# Side-chain edits in a minibinder against an Embleya HPP family protein

The target was an HPP family protein from Embleya: MRTSSGSTPGNGSATTHASASVVERSVADVMSTALLTVAGDESLLMAWELIQRTGFHHLPVVDEDGRCLGLLERSELAVACALPAISLAERYVGDLLPGGAQPHVPVSARLAEVADVMSEHAVDALAVTDDNDAMVGLVTARDLVSALAGRKPPHGPTDHGPVLFRLEPVLPPARHT

The starting minibinder was: SAMLTILKVALRFARKNGSIPGIRILERLIRRLVDAGAESIVPTEEDIREFKEMAEAHDNQSD

Backbone model:
Amino acid sequence: MRTSSGSTPGNGSATTHASASVVERSVADVMSTALLTVAGDESLLMAWELIQRTGFHHLPVVDEDGRCLGLLERSELAVACALPAISLAERYVGDLLPGGAQPHVPVSARLAEVADVMSEHAVDALAVTDDNDAMVGLVTARDLVSALAGRKPPHGPTDHGPVLFRLEPVLPPARHT
Amino acid sequence: SAMLTILKVALRFARKNGSIPGIRILERLIRRLVDAGAESIVPTEEDIREFKEMAEAHDNQSD
């Protein structure tokens, strides 16, 4: 008779978190899940206004299937918005994205893998993806610093199941007229 | 080691943001990790306080 009686009864849930190595923490425990995203055909004007109003340092750009096409940094938008002669409304977010595959990590990743990918690609933010390559979170170097400090990451209400984007932008998103 | 990689990513972030205190603490922690030959490091209470200050400063600055 298999005695699963000892099987994971008390993962000791929260009690070991204070002593657990940051290396072993799950990306799901530190990533941001209340995100605002834009489509690649969103105007730079809208993207800039969204960044200005929210204070976000990164803006995920996703396709119709929710796959991450890229992450725009606030500084990249600021530089693009300083260029002369072109209306921000006439330029698109997708025009700023680098070509090629974007680095990302699966939601099952630990922070060790997150750091390896950030280091390898010289980036300070990564999309976190599910089994369909859909973006379910964003992890940043700031999240790694917060984890080193022992802070729990800020994230929205405790949601269950897949990590979901629950917030909509206060600006007209691409689906508005 | 994986901890060393995490600290180096954090250090690159601190350098990118011009955080002199962040650079200082992270260079100190990396040196301690390397000198001890350890696989990981347990931050002291002062380290944690300095990390919290670094994180709060970033939250309050809209670059």
């Amino acid at each position: 008779m298999r005695t699963s009686s000892g099987s994971t009864p008390g993962n000791g849930s929260a009690t070991t978190h204070a002593s657990a190595s940051v290396v072993e923490r799950s990306v799901a425990d530190v990533m941001s899940t209340a995100l605002l995203t834009v489509a690649g055909d969103e105007s730079l004007l809208m993207a800039w206004e969204l960044i200005q109003r929210t204070g976000f340092h990164h803006l995920p750009v996703v396709d119709e299937d929710g796959r991450c096409l890229g992450l725009l940094e606030r500084s990249e938008l600021a530089v693009a918005c300083a260029l002369p002669a072109i209306s921000l409304a006439e330029r698109y977010v997708g025009d700023l994205l680098p070509g090629g595959a974007q680095p990302h990590v699966p939601v099952s990743a630990r922070l060790a893998e997150v750091a390896d990918v950030m280091s390898e690609h010289a980036v300070d933010a990564l999309a976190v993806t599910d089994d369909n390559d859909a973006m379910v979170g964003l992890v940043t170097a700031r999240d790694l610093v917060s984890a080193l400090a022992g802070r729990k990451p800020p994230h929205g209400p405790t949601d269950h199941g897949p990590v979901l984007f629950r917030l909509e932008p206060v600006l007209p998103p691409a689906r508005h007229t | 080691s994986a901890m060393l990689t995490i600290l180096k990513v954090a250090l690159r972030f601190a350098r990118k943001n011009g955080s002199i205190p962040g650079i200082r603490i992270l260079e100190r922690l990396i040196r301690r990790l390397v000198d001890a030959g350890a696989e990981s490091i347990v931050p002291t209470e002062e380290d944690i306080r300095e990390f919290k200050e670094m994180a709060e400063a970033h939250d309050n600055q809209s670059d």

All structures and effects on binding described here came from computational prediction, and none was measured in a laboratory.

1. Following the edit of proline 43 to valine, the binder was predicted to hold the target about as tightly as the starting design, which remained the current lead. This loop proline had no steady partner, whereas valine formed a backbone hydrogen bond with the backbone of target Thr16. The added bond brought no evident benefit.

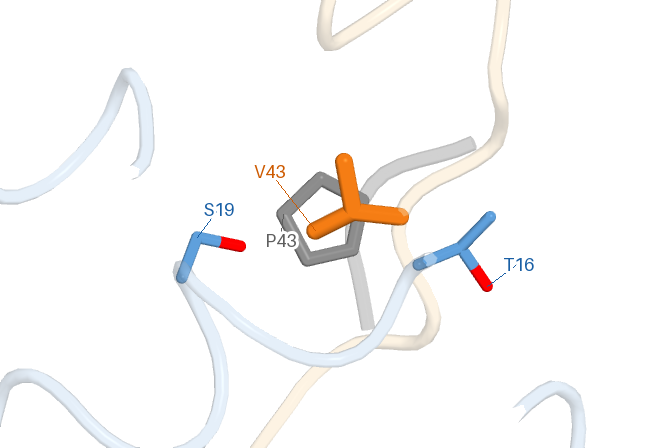
Proline 43 to valine near target Thr16 and Ser19, with the old side chain gray, the new one orange and target residues blue. Throughout, dashed lines are the polar contacts of just the one model drawn; the description keeps to bonds found in a majority of the models.

2. The binder with methionine 54 changed to arginine was a weaker predicted hit than the current lead. Met54, in the binder's third helix, had rested against target Val145, and the variant could not be placed reliably on the target. A charged guanidinium group was probably a poor substitute for a greasy thioether beside valine.

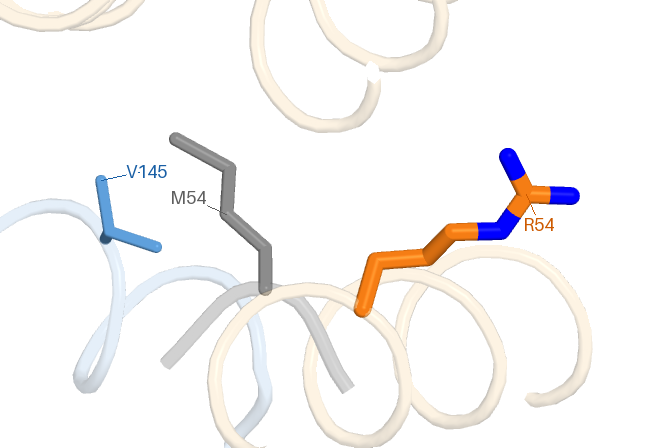
Methionine 54 to arginine, overlaid on the earlier pose beside target Val145.

3. Relative to the current lead, changing methionine 3 to valine, phenylalanine 13 to isoleucine and glutamine 61 to histidine was predicted to disfavor complex formation strongly. In the binder's first helix, Met3 had covered target Val23 and Phe13 had lain against target Ala141 and Arg142, while binder Gln61 only grazed target His57. No dependable binding mode emerged. The β-branched replacements may have lacked reach or suited the helix less well, but no single edit could be blamed.

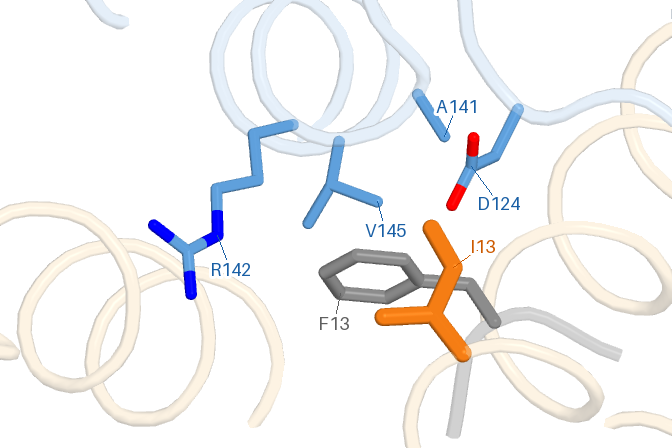
Phenylalanine 13 to isoleucine, with target Asp124, Ala141, Arg142 and Val145.

4. After isoleucine 6 was changed to arginine, the binder was expected to bind far less tightly. Ile6 had projected from the binder's first helix into a hydrophobic patch formed by target Val23, Leu111, Ala115 and Leu148. The variant had no well-defined position on the target, plausibly because burying arginine there would strip water from a charge without giving it a partner.

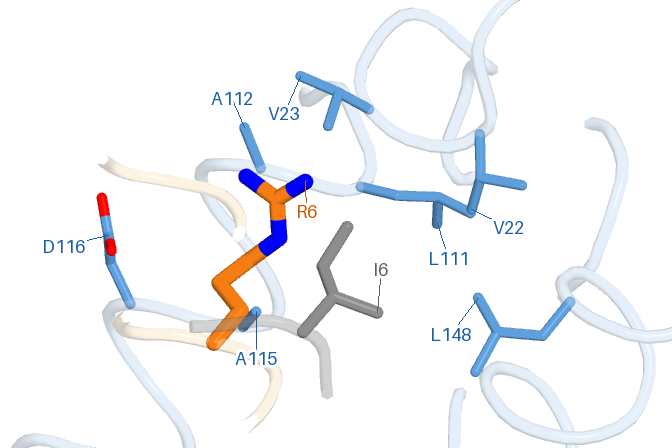
Isoleucine 6 to arginine, overlaid on the earlier pose among target Val23, Leu111, Ala115 and Leu148.

5. With phenylalanine 51 changed to tyrosine, the binder was modelled as a weaker hit than the current lead. The original ring, on the third helix, had leaned on target Leu148 and Ala149. Tyrosine added only a hydroxyl, which may have crowded these nonpolar surroundings or gone without a hydrogen bond, although the variant's placement was too uncertain to tell.

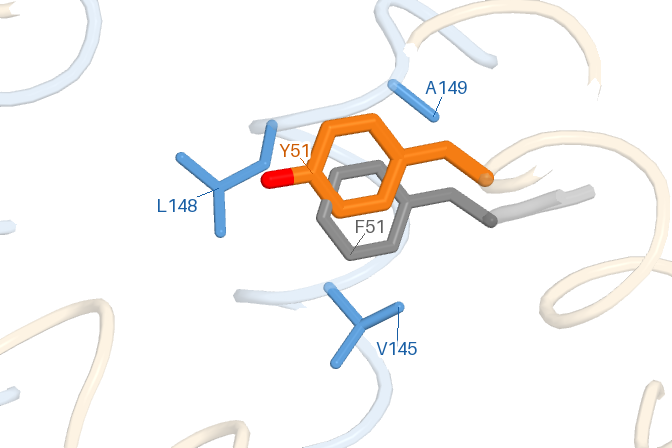
Phenylalanine 51 to tyrosine, with target Val145, Leu148 and Ala149.

6. Together, the edits of methionine 3 to glutamate, isoleucine 6 to glutamate and phenylalanine 51 to histidine made the predicted complex far less favorable. The original residues had all met nonpolar target surface, including Val23, Leu111 and Leu148, and no convincing arrangement survived their replacement. The individual effects were not separable, but the result agreed with the earlier polar edits at binder positions 6 and 51.

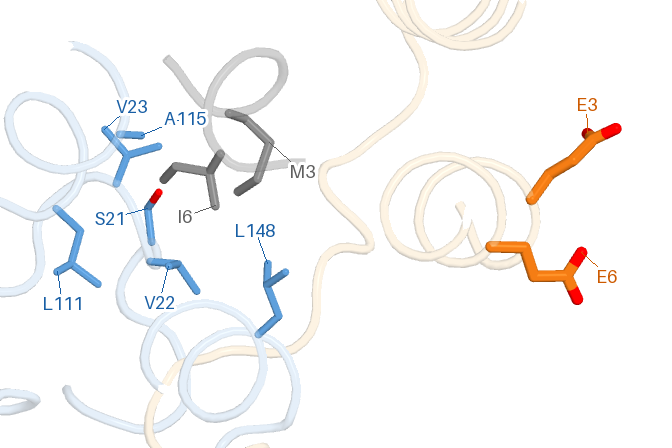
Isoleucine 6 and methionine 3 to glutamate, overlaid on the earlier pose near target Val23, Leu111, Ala115 and Leu148.

7. Following the edit of phenylalanine 13 to arginine, predicted binding was far weaker than for the current lead. The binder gave up the ring that had covered target Ala141 and Arg142, and its orientation became uncertain. Lost packing and repulsion from target Arg142 were both plausible causes, and the nearby acidic Asp124 of the target evidently offered no rescue.

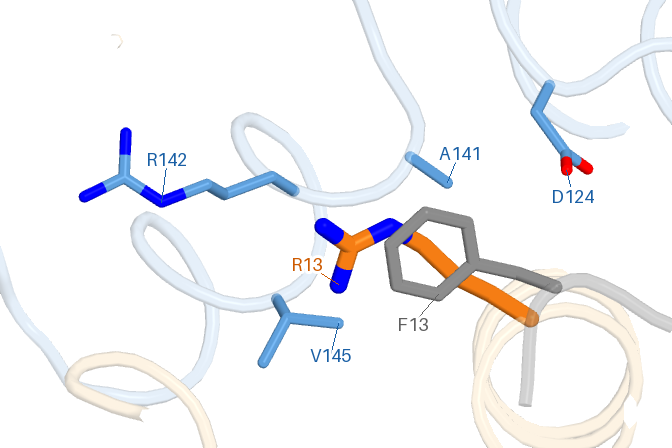
Phenylalanine 13 to arginine, with target Asp124, Ala141, Arg142 and Val145.

8. The variant combining alanine 2 to leucine, lysine 52 to aspartate and aspartate 59 to proline was a weaker predicted hit. Binder Ala2 had fitted against target Val23 and Ala112, binder Lys52 had brushed target Ala149 and Arg151, and binder Asp59 had formed a salt bridge with target Arg142. No trustworthy complex was obtained. Proline removed the bridging charge and could have distorted the third helix, though crowding by leucine or the charge reversal might also have contributed.

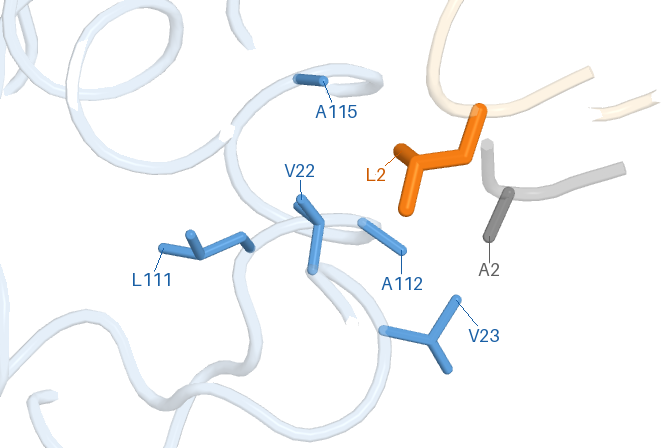
Alanine 2 to leucine, with target Val22, Val23, Leu111, Ala112 and Ala115.

9. Relative to the current lead, glutamate 50 to glutamine was predicted to favor complex formation greatly, and this variant became the current lead. Neither residue at this third-helix position held a steady contact with the target. Elsewhere, binder Val9, Ser40 and Lys52 gained packing against target Ala141, Ser19 and Ala149, respectively, while binder Arg12 lost its hydrogen bond to the backbone of target Met118. Removing a charge may have subtly reseated the helices, but direct contacts did not explain so large a gain.

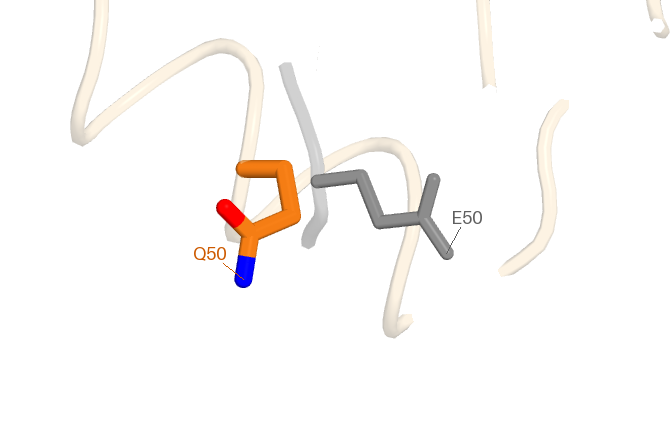
Glutamate 50 to glutamine, with no target residue close enough to be drawn.

10. After the edits of valine 9 to aspartate, lysine 16 to arginine and alanine 55 to leucine, the binder was expected to bind far less tightly. Binder Val9 had nestled among target Ala115, Met118, Ala141 and Leu144. Binder Lys16 had formed salt bridges with target Glu73 and Asp124, and the backbone of binder Ala55 had hydrogen-bonded to target Arg142. The variant found no clear seat. A carboxylate in the hydrophobic pocket was a likely cause, although the two bulkier replacements were never tried separately.

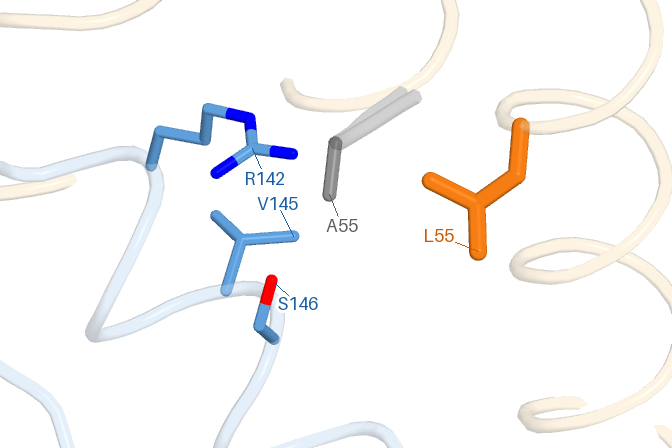
Alanine 55 to leucine, overlaid on the earlier pose beside target Arg142, Val145 and Ser146.

11. The binder carrying alanine 10 to leucine, methionine 54 to phenylalanine and asparagine 60 to aspartate was a far weaker computed hit. Where alanine had skimmed target Val145 and Leu148, binder Leu10 packed against both and reached target Ala141 and Leu144. Binder Phe54 kept the contact with target Val145, but binder Asp60 lost the asparagine's hydrogen bonds to target Thr140 and Asp143. The whole binder shifted: its Val9 reached target Ser119 and its Asp59 paired with target Arg151, while its Ile6 left target Leu111 and both its Ile6 and Leu7 left target Leu148. New packing thus seemed to have come at the expense of established contacts.

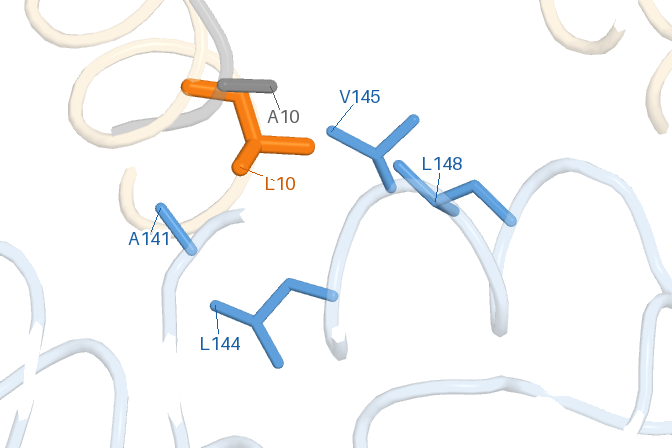
Alanine 10 to leucine, with target Ala141, Leu144, Val145 and Leu148.

12. Changing phenylalanine 51 to leucine seemed to leave predicted complex formation unaffected, and the current lead stayed. The ring had spanned target Val145, Leu148 and Ala149, whereas leucine retained only Val145. Binder Ile6 gained target Val22, and binder Ser40 lost target Ser19. Taken with the tyrosine variant, this suggested that nonpolar character mattered more here than aromaticity.

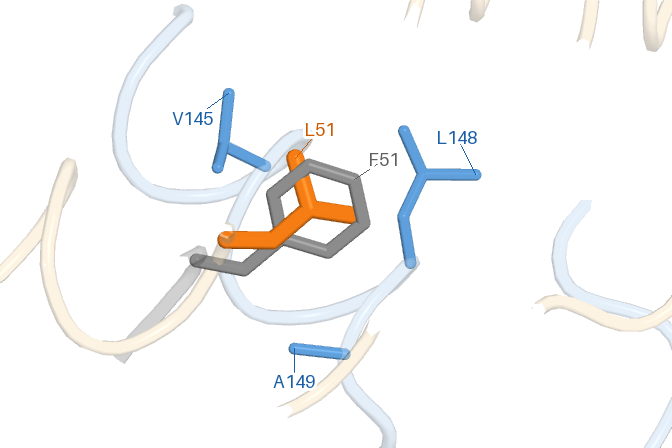
Phenylalanine 51 to leucine, with target Val145, Leu148 and Ala149.

13. Following the edit of aspartate 63 to glutamine, the binder was predicted to bind more tightly and became the current lead. Its terminal residue gave up a salt bridge with target Arg175 and settled against target Leu35, Leu36, Phe56 and Leu138. The new side chain hydrogen-bonded to the backbone of target Leu36 and His58, and its main chain paired with that of target His57 and His58. Binder Asp59 and Ser62 also gained hydrogen bonds to target His57 and Ser32, respectively. A neutral amide, able both to donate and to accept hydrogen bonds, probably suited this partly nonpolar site better than a carboxylate could.

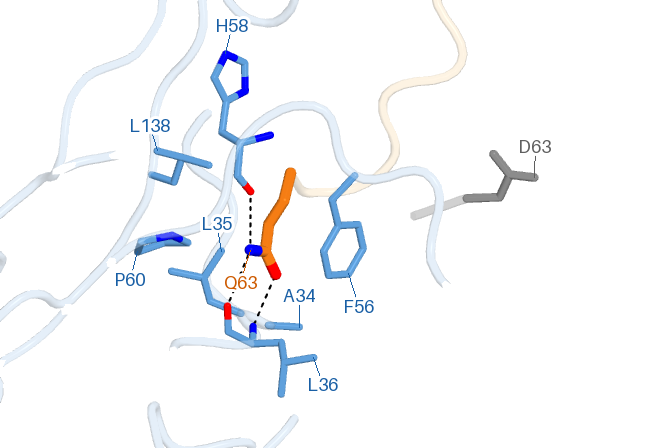
Aspartate 63 to glutamine, with the old binder overlaid on the new pose near target Leu35, Leu36, Phe56, His58 and Leu138.

14. The binder with phenylalanine 51 changed to leucine, now alongside its Gln63, was a comparable predicted hit to the current lead and did not replace it. Leucine met target Val145 in place of the ring's contacts with target Leu148 and Ala149. One hydrophobic arrangement again appeared to serve about as well as another.

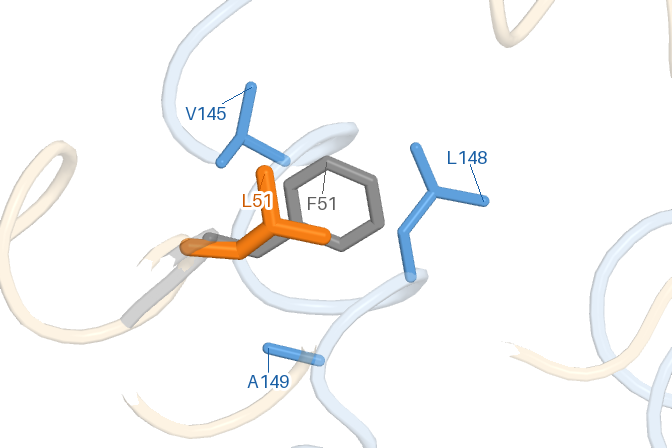
Phenylalanine 51 to leucine, beside target Val145, Leu148 and Ala149.

15. Relative to the current lead, the combination of phenylalanine 51 to leucine, methionine 54 to phenylalanine and aspartate 59 to lysine was predicted to favor complex formation, and all three edits were carried forward. Binder Leu51 and Phe54 preserved the packing against target Leu148, Ala149 and Val145, while binder Lys59 lost the aspartate's hydrogen bond to target His57 and only brushed target Arg142. Binder Met3, Val9 and Ala55 gained target Val22, Ser119 and Ser146, respectively, as binder Met3, Val9 and Phe13 lost target Ser19, Ala141 and Val145. Moving the aromatic ring along the helix may have improved the fit. Leucine alone had been neutral, however, and the other two edits were never isolated, so the credit belonged to the set.

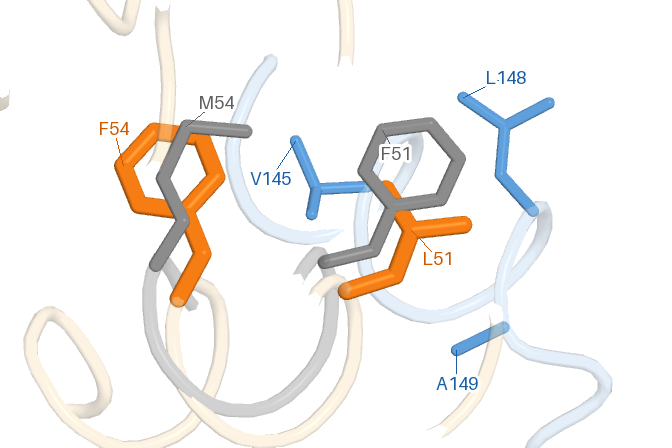
Phenylalanine 51 to leucine and methionine 54 to phenylalanine, with target Val145, Leu148 and Ala149.

16. After proline 43 was changed to leucine, the binder was expected to bind about as tightly as the current lead, which was retained. Proline had grazed target Leu148, and leucine lightly touched both that residue and target Thr16, while binder Lys52 gained packing against target Ala149. As with valine, this loop position seemed too peripheral to matter much.

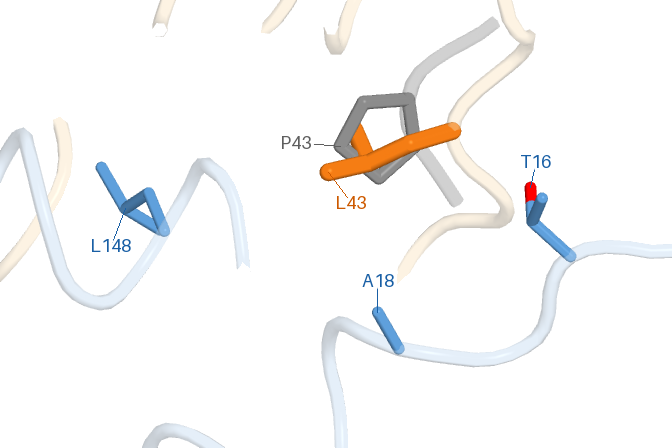
Proline 43 to leucine, with target Thr16, Ala18 and Leu148.

17. With asparagine 60 changed to glycine, the binder was a comparable computed hit, and the edit was not kept. In the current lead the asparagine only skirted target Gly55, Phe56 and His57, and glycine made no lasting contact. Binder Arg12 lost its hydrogen bond to the backbone of target Ala122, and binder Gln61 came away from target Arg142, without apparent cost. The asparagine side chain seemed dispensable in this setting.

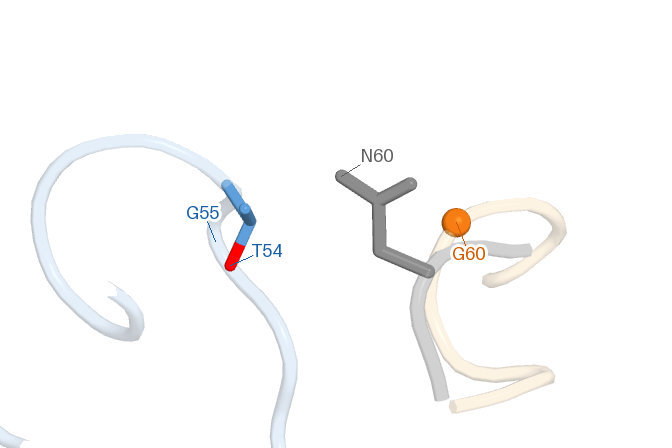
Asparagine 60 to glycine, with target Thr54 and Gly55.

18. The edit of lysine 52 to leucine left modelled complex formation essentially unaffected, so the current lead stood. Lysine had scarcely reached target Ala149, whereas leucine lay against both Ala149 and Arg151 of the target. Binder Gln61 lost its packing with target Arg142. The added contact may have been offset by that loss or too exposed to help.

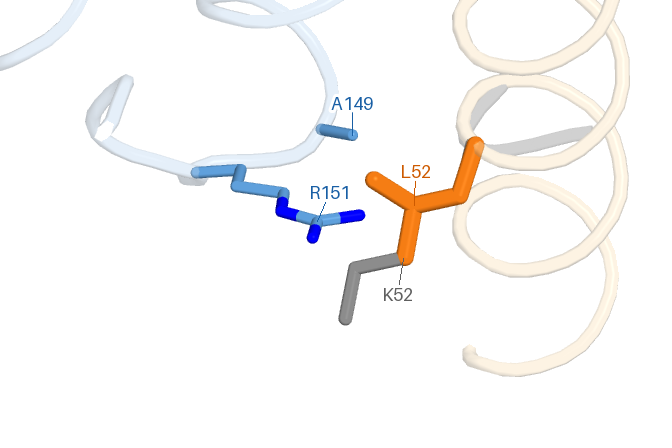
Lysine 52 to leucine, with target Ala149 and Arg151.

19. Following the edit of lysine 59 to arginine, predicted binding was about as tight as for the current lead, which kept its lysine. Both side chains made only glancing contact with target Arg142, consistent with an exchange that preserved the charge and found no new partner.

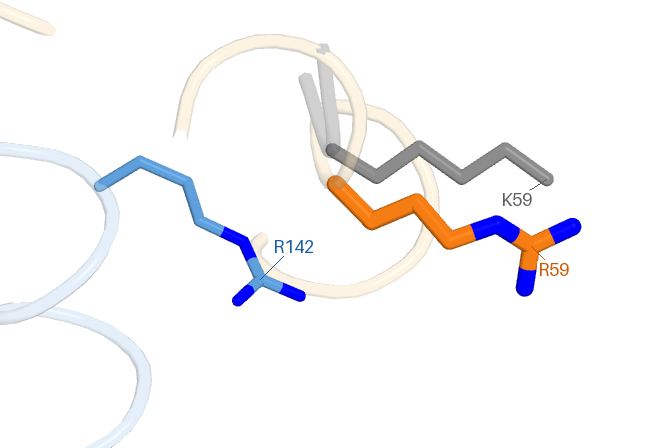
Lysine 59 to arginine, beside target Arg142.

The best design overall was variant 15: SAMLTILKVALRFARKNGSIPGIRILERLIRRLVDAGAESIVPTEEDIRQLKEFAEAHKNQSQ

It combined glutamate 50 to glutamine, phenylalanine 51 to leucine, methionine 54 to phenylalanine, aspartate 59 to lysine and aspartate 63 to glutamine. Its interface was modelled with confidence, and its predicted binding was far better than that of the starting design.

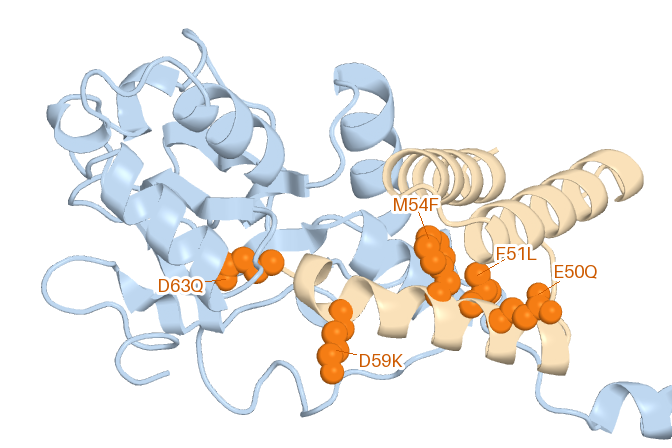
The whole final complex, with the target pale blue, the binder pale orange and the side chains that differ from the start as orange spheres.

The predictions favored a nonpolar face on the binder's first helix. Binder Ile6 and Val9 filled the surface formed by target Val23, Leu111, Ala115, Met118, Leu144 and Leu148, flanked by binder Ala2, Met3, Thr5 and Leu7, with the ring of binder Phe13 over target Ala141 and Arg142. At the polar edge, binder Arg12 bonded to the backbone of target Ala122, and binder Lys16 paired with target Asp124.

On the third helix, they favored hydrophobic residues at binder positions 51 and 54, facing target Val145, Leu148 and Ala149. Glutamine was preferred to an acidic residue at binder position 50, for reasons that remained unclear, and at position 63, where it joined binder Gln61 and Ser62 in fastening the chain's end to the target. Binder positions 43, 52, 59 and 60 tolerated the single edits tried, without predicted gain.

The predictions disfavored arginine at binder positions 6, 13 and 54, and even a tyrosine hydroxyl at 51. An acid at 9, extra bulk at 10 and proline at 59 also looked worth avoiding, although each was seen only alongside other edits.